# Nanobody mutations against a DUF2283 domain-containing protein

The target is a DUF2283 domain-containing protein from Halobacteroidaceae.

Target sequence: MMEIEFKVKVTYDQEADLGYIYLAEICEGEVEYSIKVEDKVLDFDGEGRLLGIEFLDGKAGLPKSLISKLEGEK

Starting nanobody, numbered sequentially along the chain: QVQLVESGGGLVQAGGSLRLSCAASGSRGKILRMGWYRQAPGKQRELVATIMRDDPTYYADSVKGRFTISRDNAKNTVYLQMNSLKPEDTAVYYCRHLADDSDTMKAYWGQGTQVTVSS

In silico complex, binder last:
């Protein structure tokens, strides 16, 4: 069993209430397909690897700890 | 600065058709997907359809089989063909681009176009 920790980038567009979690750097054209699950859109490359997650309702869908940090950060 | 301009809305009788257009200008960044949202009076904005490159990637259940999203890369324009319109399709329709602009995912919105479907 292996356990690692690494940093991911989370962006939040306050005007659109849009959250995005980058699980990897997204190169132009790298997202091959997407799957919508309720208020989230999962973005995949051509090998089926998850690259990022869009949160259509950022305040409702993002973890509360992330929302607190993003709003406090301004 | 990205600017999105919707057109093609209007008043139409139930069963009719409309074709919405969204032209984009001044865009910088890596466009991930484009789409249409709508907002009826007193309701929350809802996602209607999205497209990536030339492939539609989502339709709301309420519009499947009636609406078709498409794009013209040469004109930097996205379309929503709306057939078999119903009164419940009445809403302001907004074009949205989702783009990675300088390593930040941003949504760009048009000002909206009114679609009214009379019974």
């Amino acid at each position: 069993m292996m356990e690692i920790e690494f940093k991911v980038k989370v962006t939040y567009d306050q005007e659109a209430d849009l959250g995005y979690i980058y699980l990897a750097e997204i190169c132009e054209g790298e997202v091959e397909y997407s799957i919508k699950v309720e208020d989230k859109v999962l973005d995949f490359d051509g090998e089926g690897r998850l690259l990022g997650i869009e949160f259509l309702d950022g305040k409702a869908g993002l973890p509360k700890s992330l929302i607190s940090k993003l709003e406090g950060e301004k | 600065q990205v600017q999105l301009v919707e057109s093609g809305g209007g008043l139409v009788q139930a069963g009719g058709s409309l074709r919405l257009s969204c032209a984009a200008s001044g865009s910088r960044g890596k466009i991930l997907r484009m789409g249409w949202y709508r907002q009826a009076p007193g309701k929350q904005r809802e996602l209607v359809a999205t497209i990536m490159r030339d492939d539609p990637t989502y339709y709301a259940d309420s519009v499947k089989g009636r609406f078709t999203i498409s794009r013209d890369n040469a004109k930097n324009t996205v379309y929503l063909q709306m057939n078999s319109l119903k009164p419940e399709d009445t809403a302001v329709y907004y074009c949205r681009h989702l783009a990675d602009d300088s390593d930040t995912m941003k949504a760009y919105w048009g000002q909206g176009t009114q679609v009214t479907v009379s019974s």

All structures and binding effects here are computed predictions, and experiments might show otherwise.

## Round 1: R96Q

Binder Arg96, in CDR3, forms a salt bridge with target Glu54. Replacing it with glutamine is expected to hurt badly. The variant cannot be placed reliably on the target, probably because a neutral amide cannot supply the charge that pairs with Glu54.

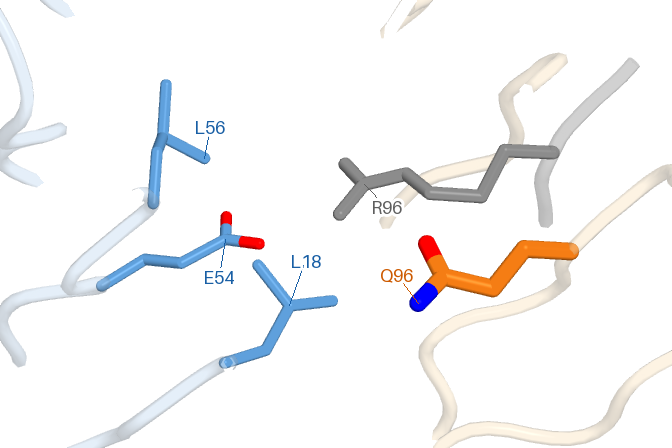
R96Q beside target Leu18, Glu54 and Leu56, with the old side chain gray, the new one orange and target residues blue. Here and below, any dashes link polar atoms that lie close in one sampled model; the text follows the consensus of the predictions, so the two can differ.

## Round 2: R33K, R53Y, M105V

Binder Arg33 (CDR1) bridges target Asp43 and Glu54, hydrogen-bonds to Ser34 and touches Val41. Arg53 (CDR2) engages target Glu32 and the Val31 backbone, while Met105 (CDR3) lies against target Tyr20 and Tyr22.

Together the mutations are expected to hurt severely, and no dependable binding geometry emerges. Lysine may lack the branched head needed to serve several partners, but any of the three could be responsible.

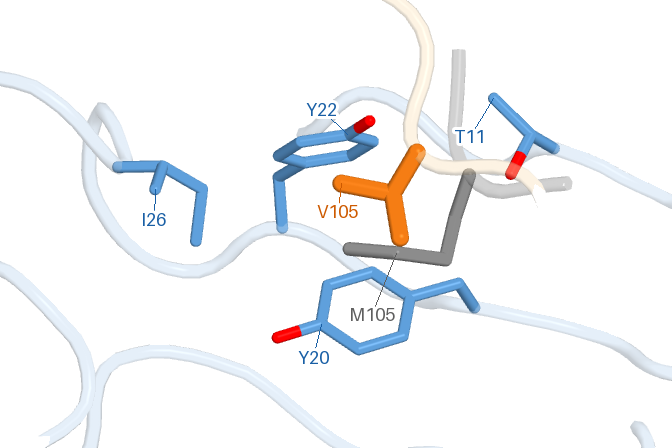
M105V with target Thr11, Tyr20, Tyr22 and Ile26.

## Round 3: R33L, Y58L, L98I

Binder Arg33 holds the target's two acids, Tyr58 (CDR2) rests against target Lys36, and Leu98 (CDR3) meets target Leu18 and Glu54. This set is expected to hurt greatly. The complex becomes uncertain. Leucine at 33 cannot form salt bridges, a plausible cause that is not isolated here.

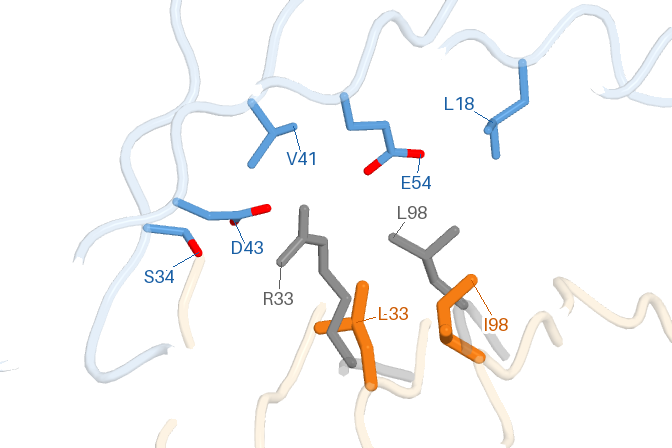
R33L and L98I, overlaid on the earlier pose, with target Leu18, Ser34, Val41, Asp43 and Glu54.

## Round 4: R33H

Only binder Arg33 changes, the partner of target Ser34, Val41, Asp43 and Glu54. Histidine is expected to hurt heavily, and again no trustworthy pose results. It is shorter and mostly uncharged. Considered alongside lysine and leucine, it suggests that this acidic site needs arginine's combination of reach, charge and hydrogen-bond donors.

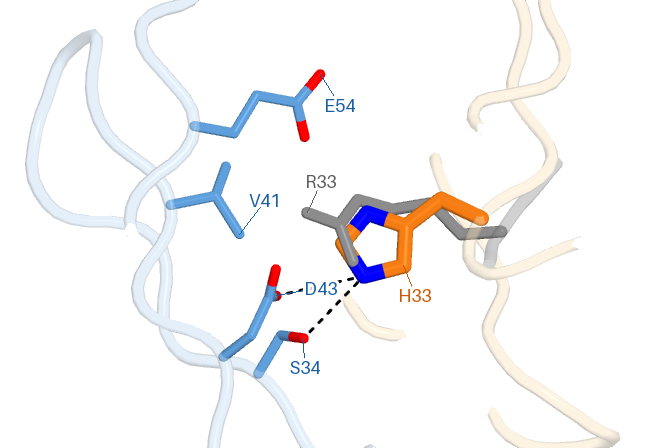
R33H among target Ser34, Val41, Asp43 and Glu54.

## Round 5: R53L, M105D

Binder Arg53 pairs with target Glu32, and Met105 covers target Tyr20 and Tyr22. The two mutations are expected to make little difference, so the starting nanobody remains the working design.

Leu53 only grazes the target, and Asp105 finds no lasting partner. The binder repositions, bringing framework Tyr37 and Arg45 against target Leu18 and Ala16, which may offset the losses.

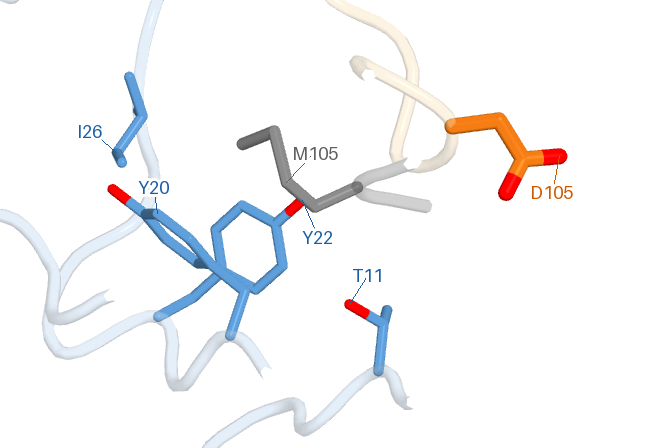
M105D near target Thr11, Tyr20, Tyr22 and Ile26.

## Round 6: M52Q, Y58I, R96T

Binder Met52 (CDR2) touches target Val31 and Tyr33, Tyr58 meets target Lys36, and Arg96 pairs with target Glu54. The combination is expected to hurt. Its placement is unreliable, and given round 1, losing the charge at 96 is the likeliest cause.

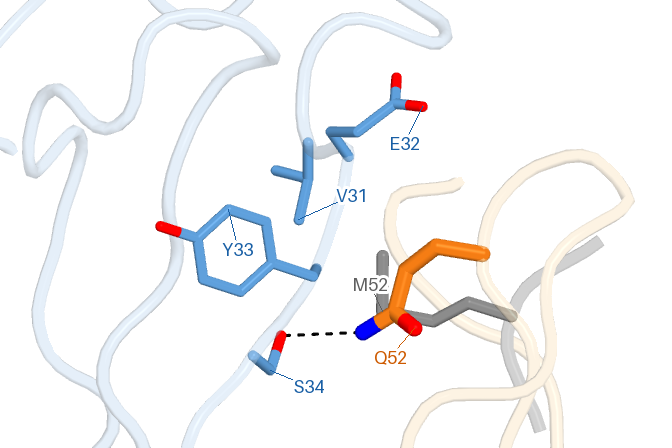
M52Q with target Val31, Glu32, Tyr33 and Ser34.

## Round 7: M52L

Binder Met52 sits against target Val31 and Tyr33. Leucine is expected to help, and M52L enters the working design.

The binder settles differently, with Leu52 against target Ser34 and Val41. Binder Lys30 exchanges its bond to the target's Ile26 backbone for one to Val31 and gains a salt bridge with Glu32, while binder Arg53 releases Val31. A compact, branched hydrophobe probably suits Val41, though the gain may come from the whole rearrangement.

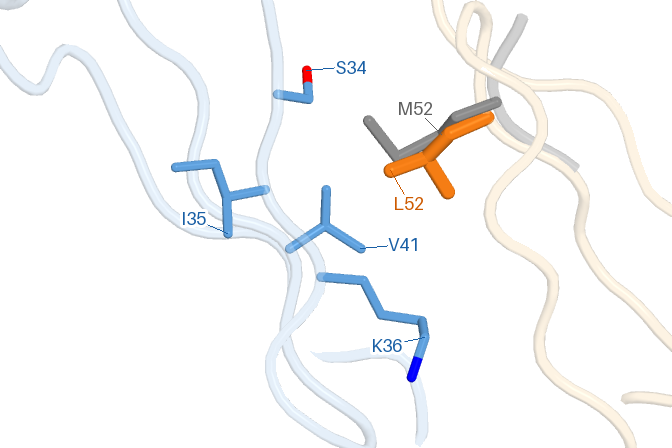
M52L, with the old binder overlaid on the new pose, beside target Ser34, Ile35, Lys36 and Val41.

## Round 8: K30F, Y58Q

Binder Lys30 (CDR1) now bonds to the backbone of target Gly29 and Val31 and pairs with Glu32. Tyr58 spans target Lys36, Glu38, Asp39 and Leu56. Changing both is expected to hurt.

In an altered pose, Phe30 lies along target Ile26 to Glu28, and Gln58 retains only Lys36. Phenylalanine cannot donate hydrogen bonds to the loop's carbonyls, which may account for part of the loss.

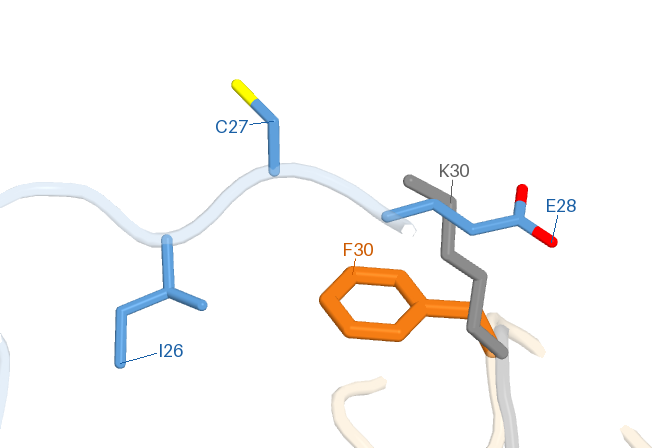
K30F, with the old binder overlaid on the new pose, beside target Ile26, Cys27 and Glu28.

## Round 9: D54A, D100F, M105L

Binder Asp54 (CDR2) has no regular partner. Asp100 (CDR3) hydrogen-bonds to the backbone of target Gly29, Glu30 and Val31, and Met105 touches target Tyr20, Tyr22 and Ile26. The trio is expected to hurt sharply.

Ala54 stays free and Leu105 keeps both tyrosines, but Phe100 reaches only target Ile26. The binder moves, and its Lys30 loses Val31 and Glu32. Removing the polar grip of Asp100 seems the most likely cause.

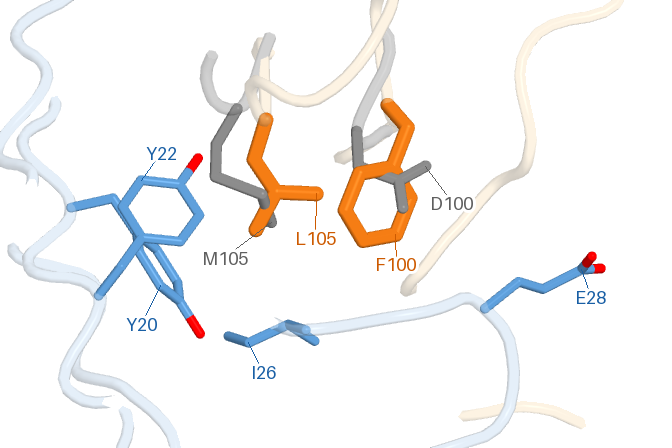
D100F and M105L, with the old binder overlaid on the new pose, near target Tyr20, Tyr22, Ile26 and Glu28.

## Round 10: P56T, Y58I

In CDR2, binder Pro56 makes no consistent contact, while Tyr58 touches target Lys36, Glu38, Asp39 and Leu56. These mutations are expected to help, and both are carried forward.

Thr56 now meets target Lys36, and Ile58 keeps Lys36 and Leu56. The two branched side chains may fit well around the lysine's hydrocarbon stem, though their contributions cannot be separated.

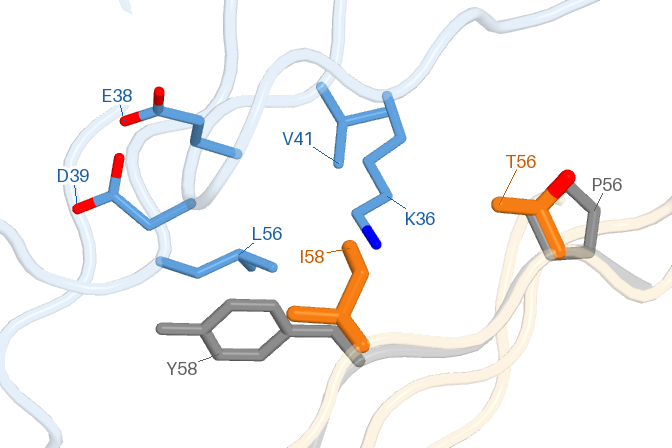
P56T and Y58I with target Lys36, Glu38, Asp39, Val41 and Leu56.

## Round 11: L32N

Binder Leu32, in CDR1, leans on target Val31. No appreciable effect is expected from asparagine, and leucine stays. Asn32 keeps the contact, so similar size may matter more than hydrophobicity. Binder Arg53 gains bonds to the target backbone, but Asp101 approaches the like-charged target Glu28, and these effects may cancel.

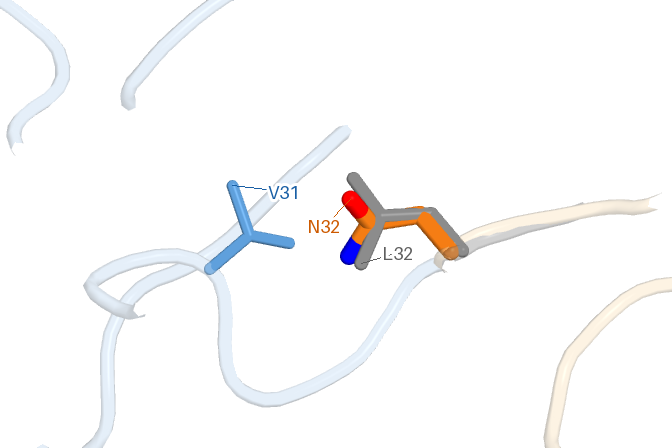
L32N next to target Val31.

## Round 12: D101R, D103G, T104G

In CDR3, binder Asp101 and Asp103 both skim target Glu28, and Thr104 hydrogen-bonds to target Tyr22. The three mutations are expected to help and join the working design.

Arg101 brushes target Ile26 to Glu28, Gly103 brushes Lys9, and Gly104 loses the hydrogen bond. Such faint contacts do not explain the gain. Less negative charge near Glu28, or a more flexible loop, might.

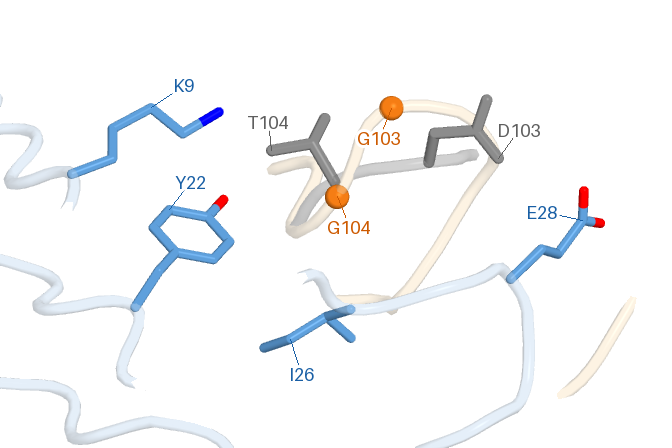
D103G and T104G near target Lys9, Tyr22, Ile26 and Glu28.

## Round 13: T57V

The backbone of binder Thr57 (CDR2) hydrogen-bonds to target Lys36. Valine is expected to leave binding about the same and is not adopted. The bond fades to a slight touch, suggesting that it contributes little.

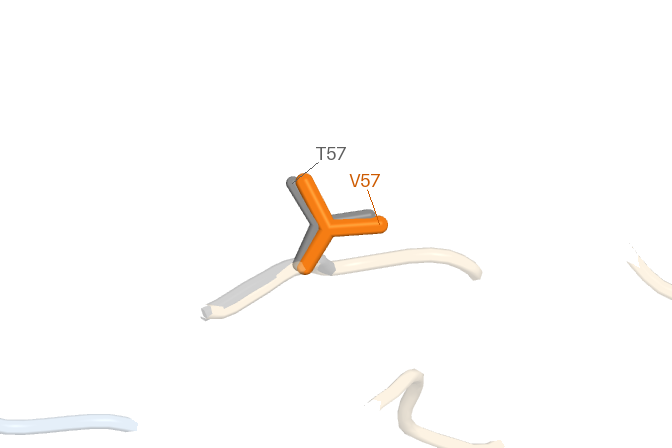
T57V, with no target residue close enough to draw.

## Round 14: L32Y, L52I

Binder Leu32 touches target Val31, and Leu52 touches target Val41. This pair is expected to hurt.

Tyr32 keeps Val31, while Ile52 trades Val41 for Ser34. Binder Asp100 also loses bonds to target Gly29 and Glu30. Either a bulky ring disturbing that loop or the different branching at 52 could be the cause.

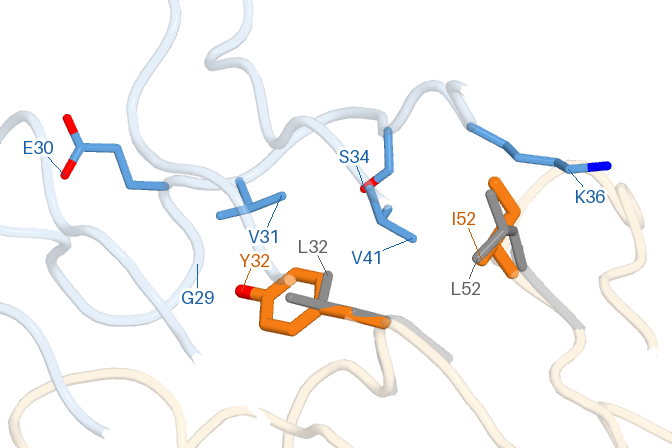
L32Y and L52I with target Gly29, Glu30, Val31, Ser34, Lys36 and Val41.

## Round 15: L98F, M105S

Binder Leu98 lightly contacts target Glu54, and Met105 covers target Tyr20, Tyr22 and Ile26. Mutating both is expected to hurt substantially.

Phe98 reaches Tyr20, Ser105 keeps only its backbone bond to Tyr22, and binder Lys30 and Asp100 each lose a bond to target Gly29. Lost hydrophobic cover may matter, but Asp105 was tolerated in round 5, in another context, so crowding by Phe98 is also plausible.

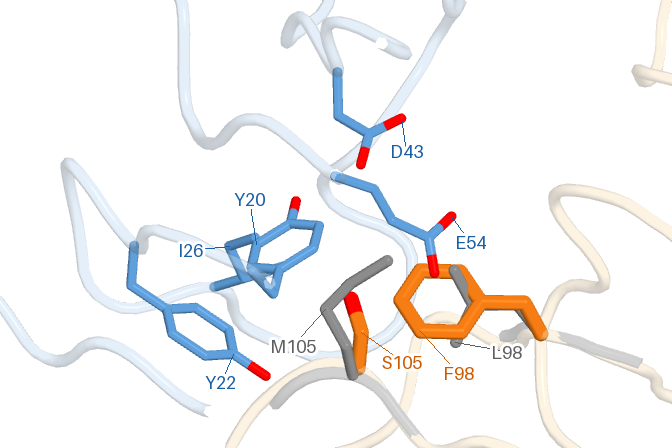
L98F and M105S with target Tyr20, Tyr22, Ile26, Asp43 and Glu54.

## Round 16: L52G, T57K, G104P

Binder Leu52 contacts target Val41, Thr57 bonds to target Lys36, and Gly104 lies loosely by target Tyr22 and Ile26. The set is expected to hurt by a wide margin.

Gly52 and Lys57 both fall out of contact, Pro104 stays peripheral, and binder Lys30 releases target Gly29 and Val31. A gap over Val41, repulsion from Lys36 and a stiffer CDR3 could each contribute.

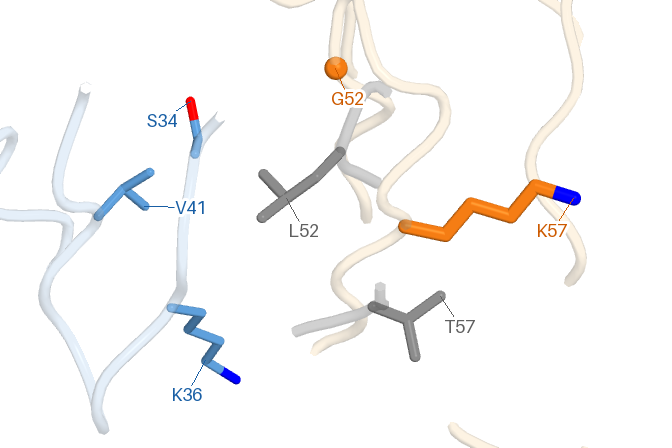
L52G and T57K with target Ser34, Lys36 and Val41.

## Round 17: L32R

Binder Leu32 rests against target Val31, and arginine there is expected to hurt. Arg32 keeps the contact and adds a bond to the Val31 backbone. However, binder Lys30 loses its bonds to target Gly29 and Val31, and Asp100 loses one to Gly29. As with tyrosine, a large side chain seems to unsettle its neighbors' hold on this loop.

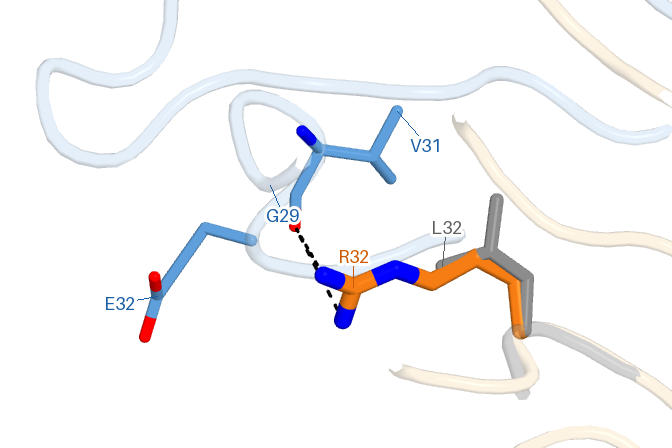
L32R with target Gly29, Val31 and Glu32.

## The resulting design

The best design is that of round 12, carrying M52L, P56T, Y58I, D101R, D103G and T104G. It is predicted to bind far better than the starting nanobody, and its interface is modelled with confidence.

Final sequence: QVQLVESGGGLVQAGGSLRLSCAASGSRGKILRMGWYRQAPGKQRELVATILRDDTTIYADSVKGRFTISRDNAKNTVYLQMNSLKPEDTAVYYCRHLADRSGGMKAYWGQGTQVTVSS

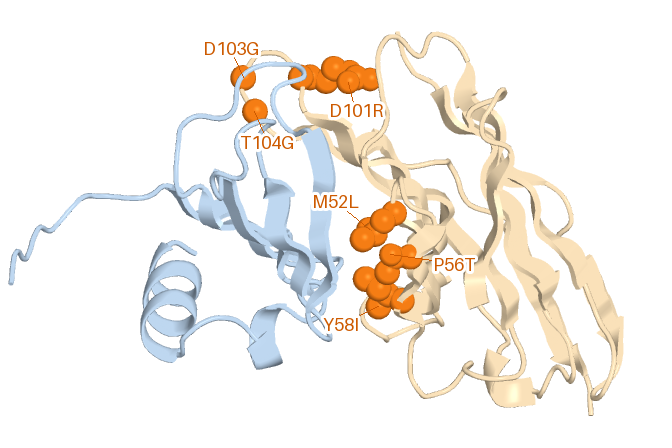
The final complex, with the target pale blue, the binder pale orange and side chains that differ from the start as orange spheres.

## What this target wants

The predictions most clearly favor arginine at binder positions 33 and 96, facing the acidic patch of target Asp43 and Glu54. A single substitution at either position was enough to unsettle the modelled complex.

At the target's Gly29 to Val31 loop, they favor polar side chains that bond to the backbone, namely binder Lys30 and Asp100, with a modest-sized residue at 32. In CDR2, they favor Leu52 against target Val41, and Thr56 with Ile58 around target Lys36. In CDR3, the less acidic, more flexible combination of Arg101, Gly103 and Gly104 is preferred.

Binder Met105 covers target Tyr20 and Tyr22, though the evidence that it is needed is mixed. Framework Tyr37, Gln44, Arg45 and Trp109 line the target's Gln14 to Leu18 stretch but were never varied.

The predictions argue against replacing either key arginine or adding bulk at 32. More tentatively, since these changes came in combinations, they disfavor aromatic rings at 30, 98 and 100, and glycine at 52.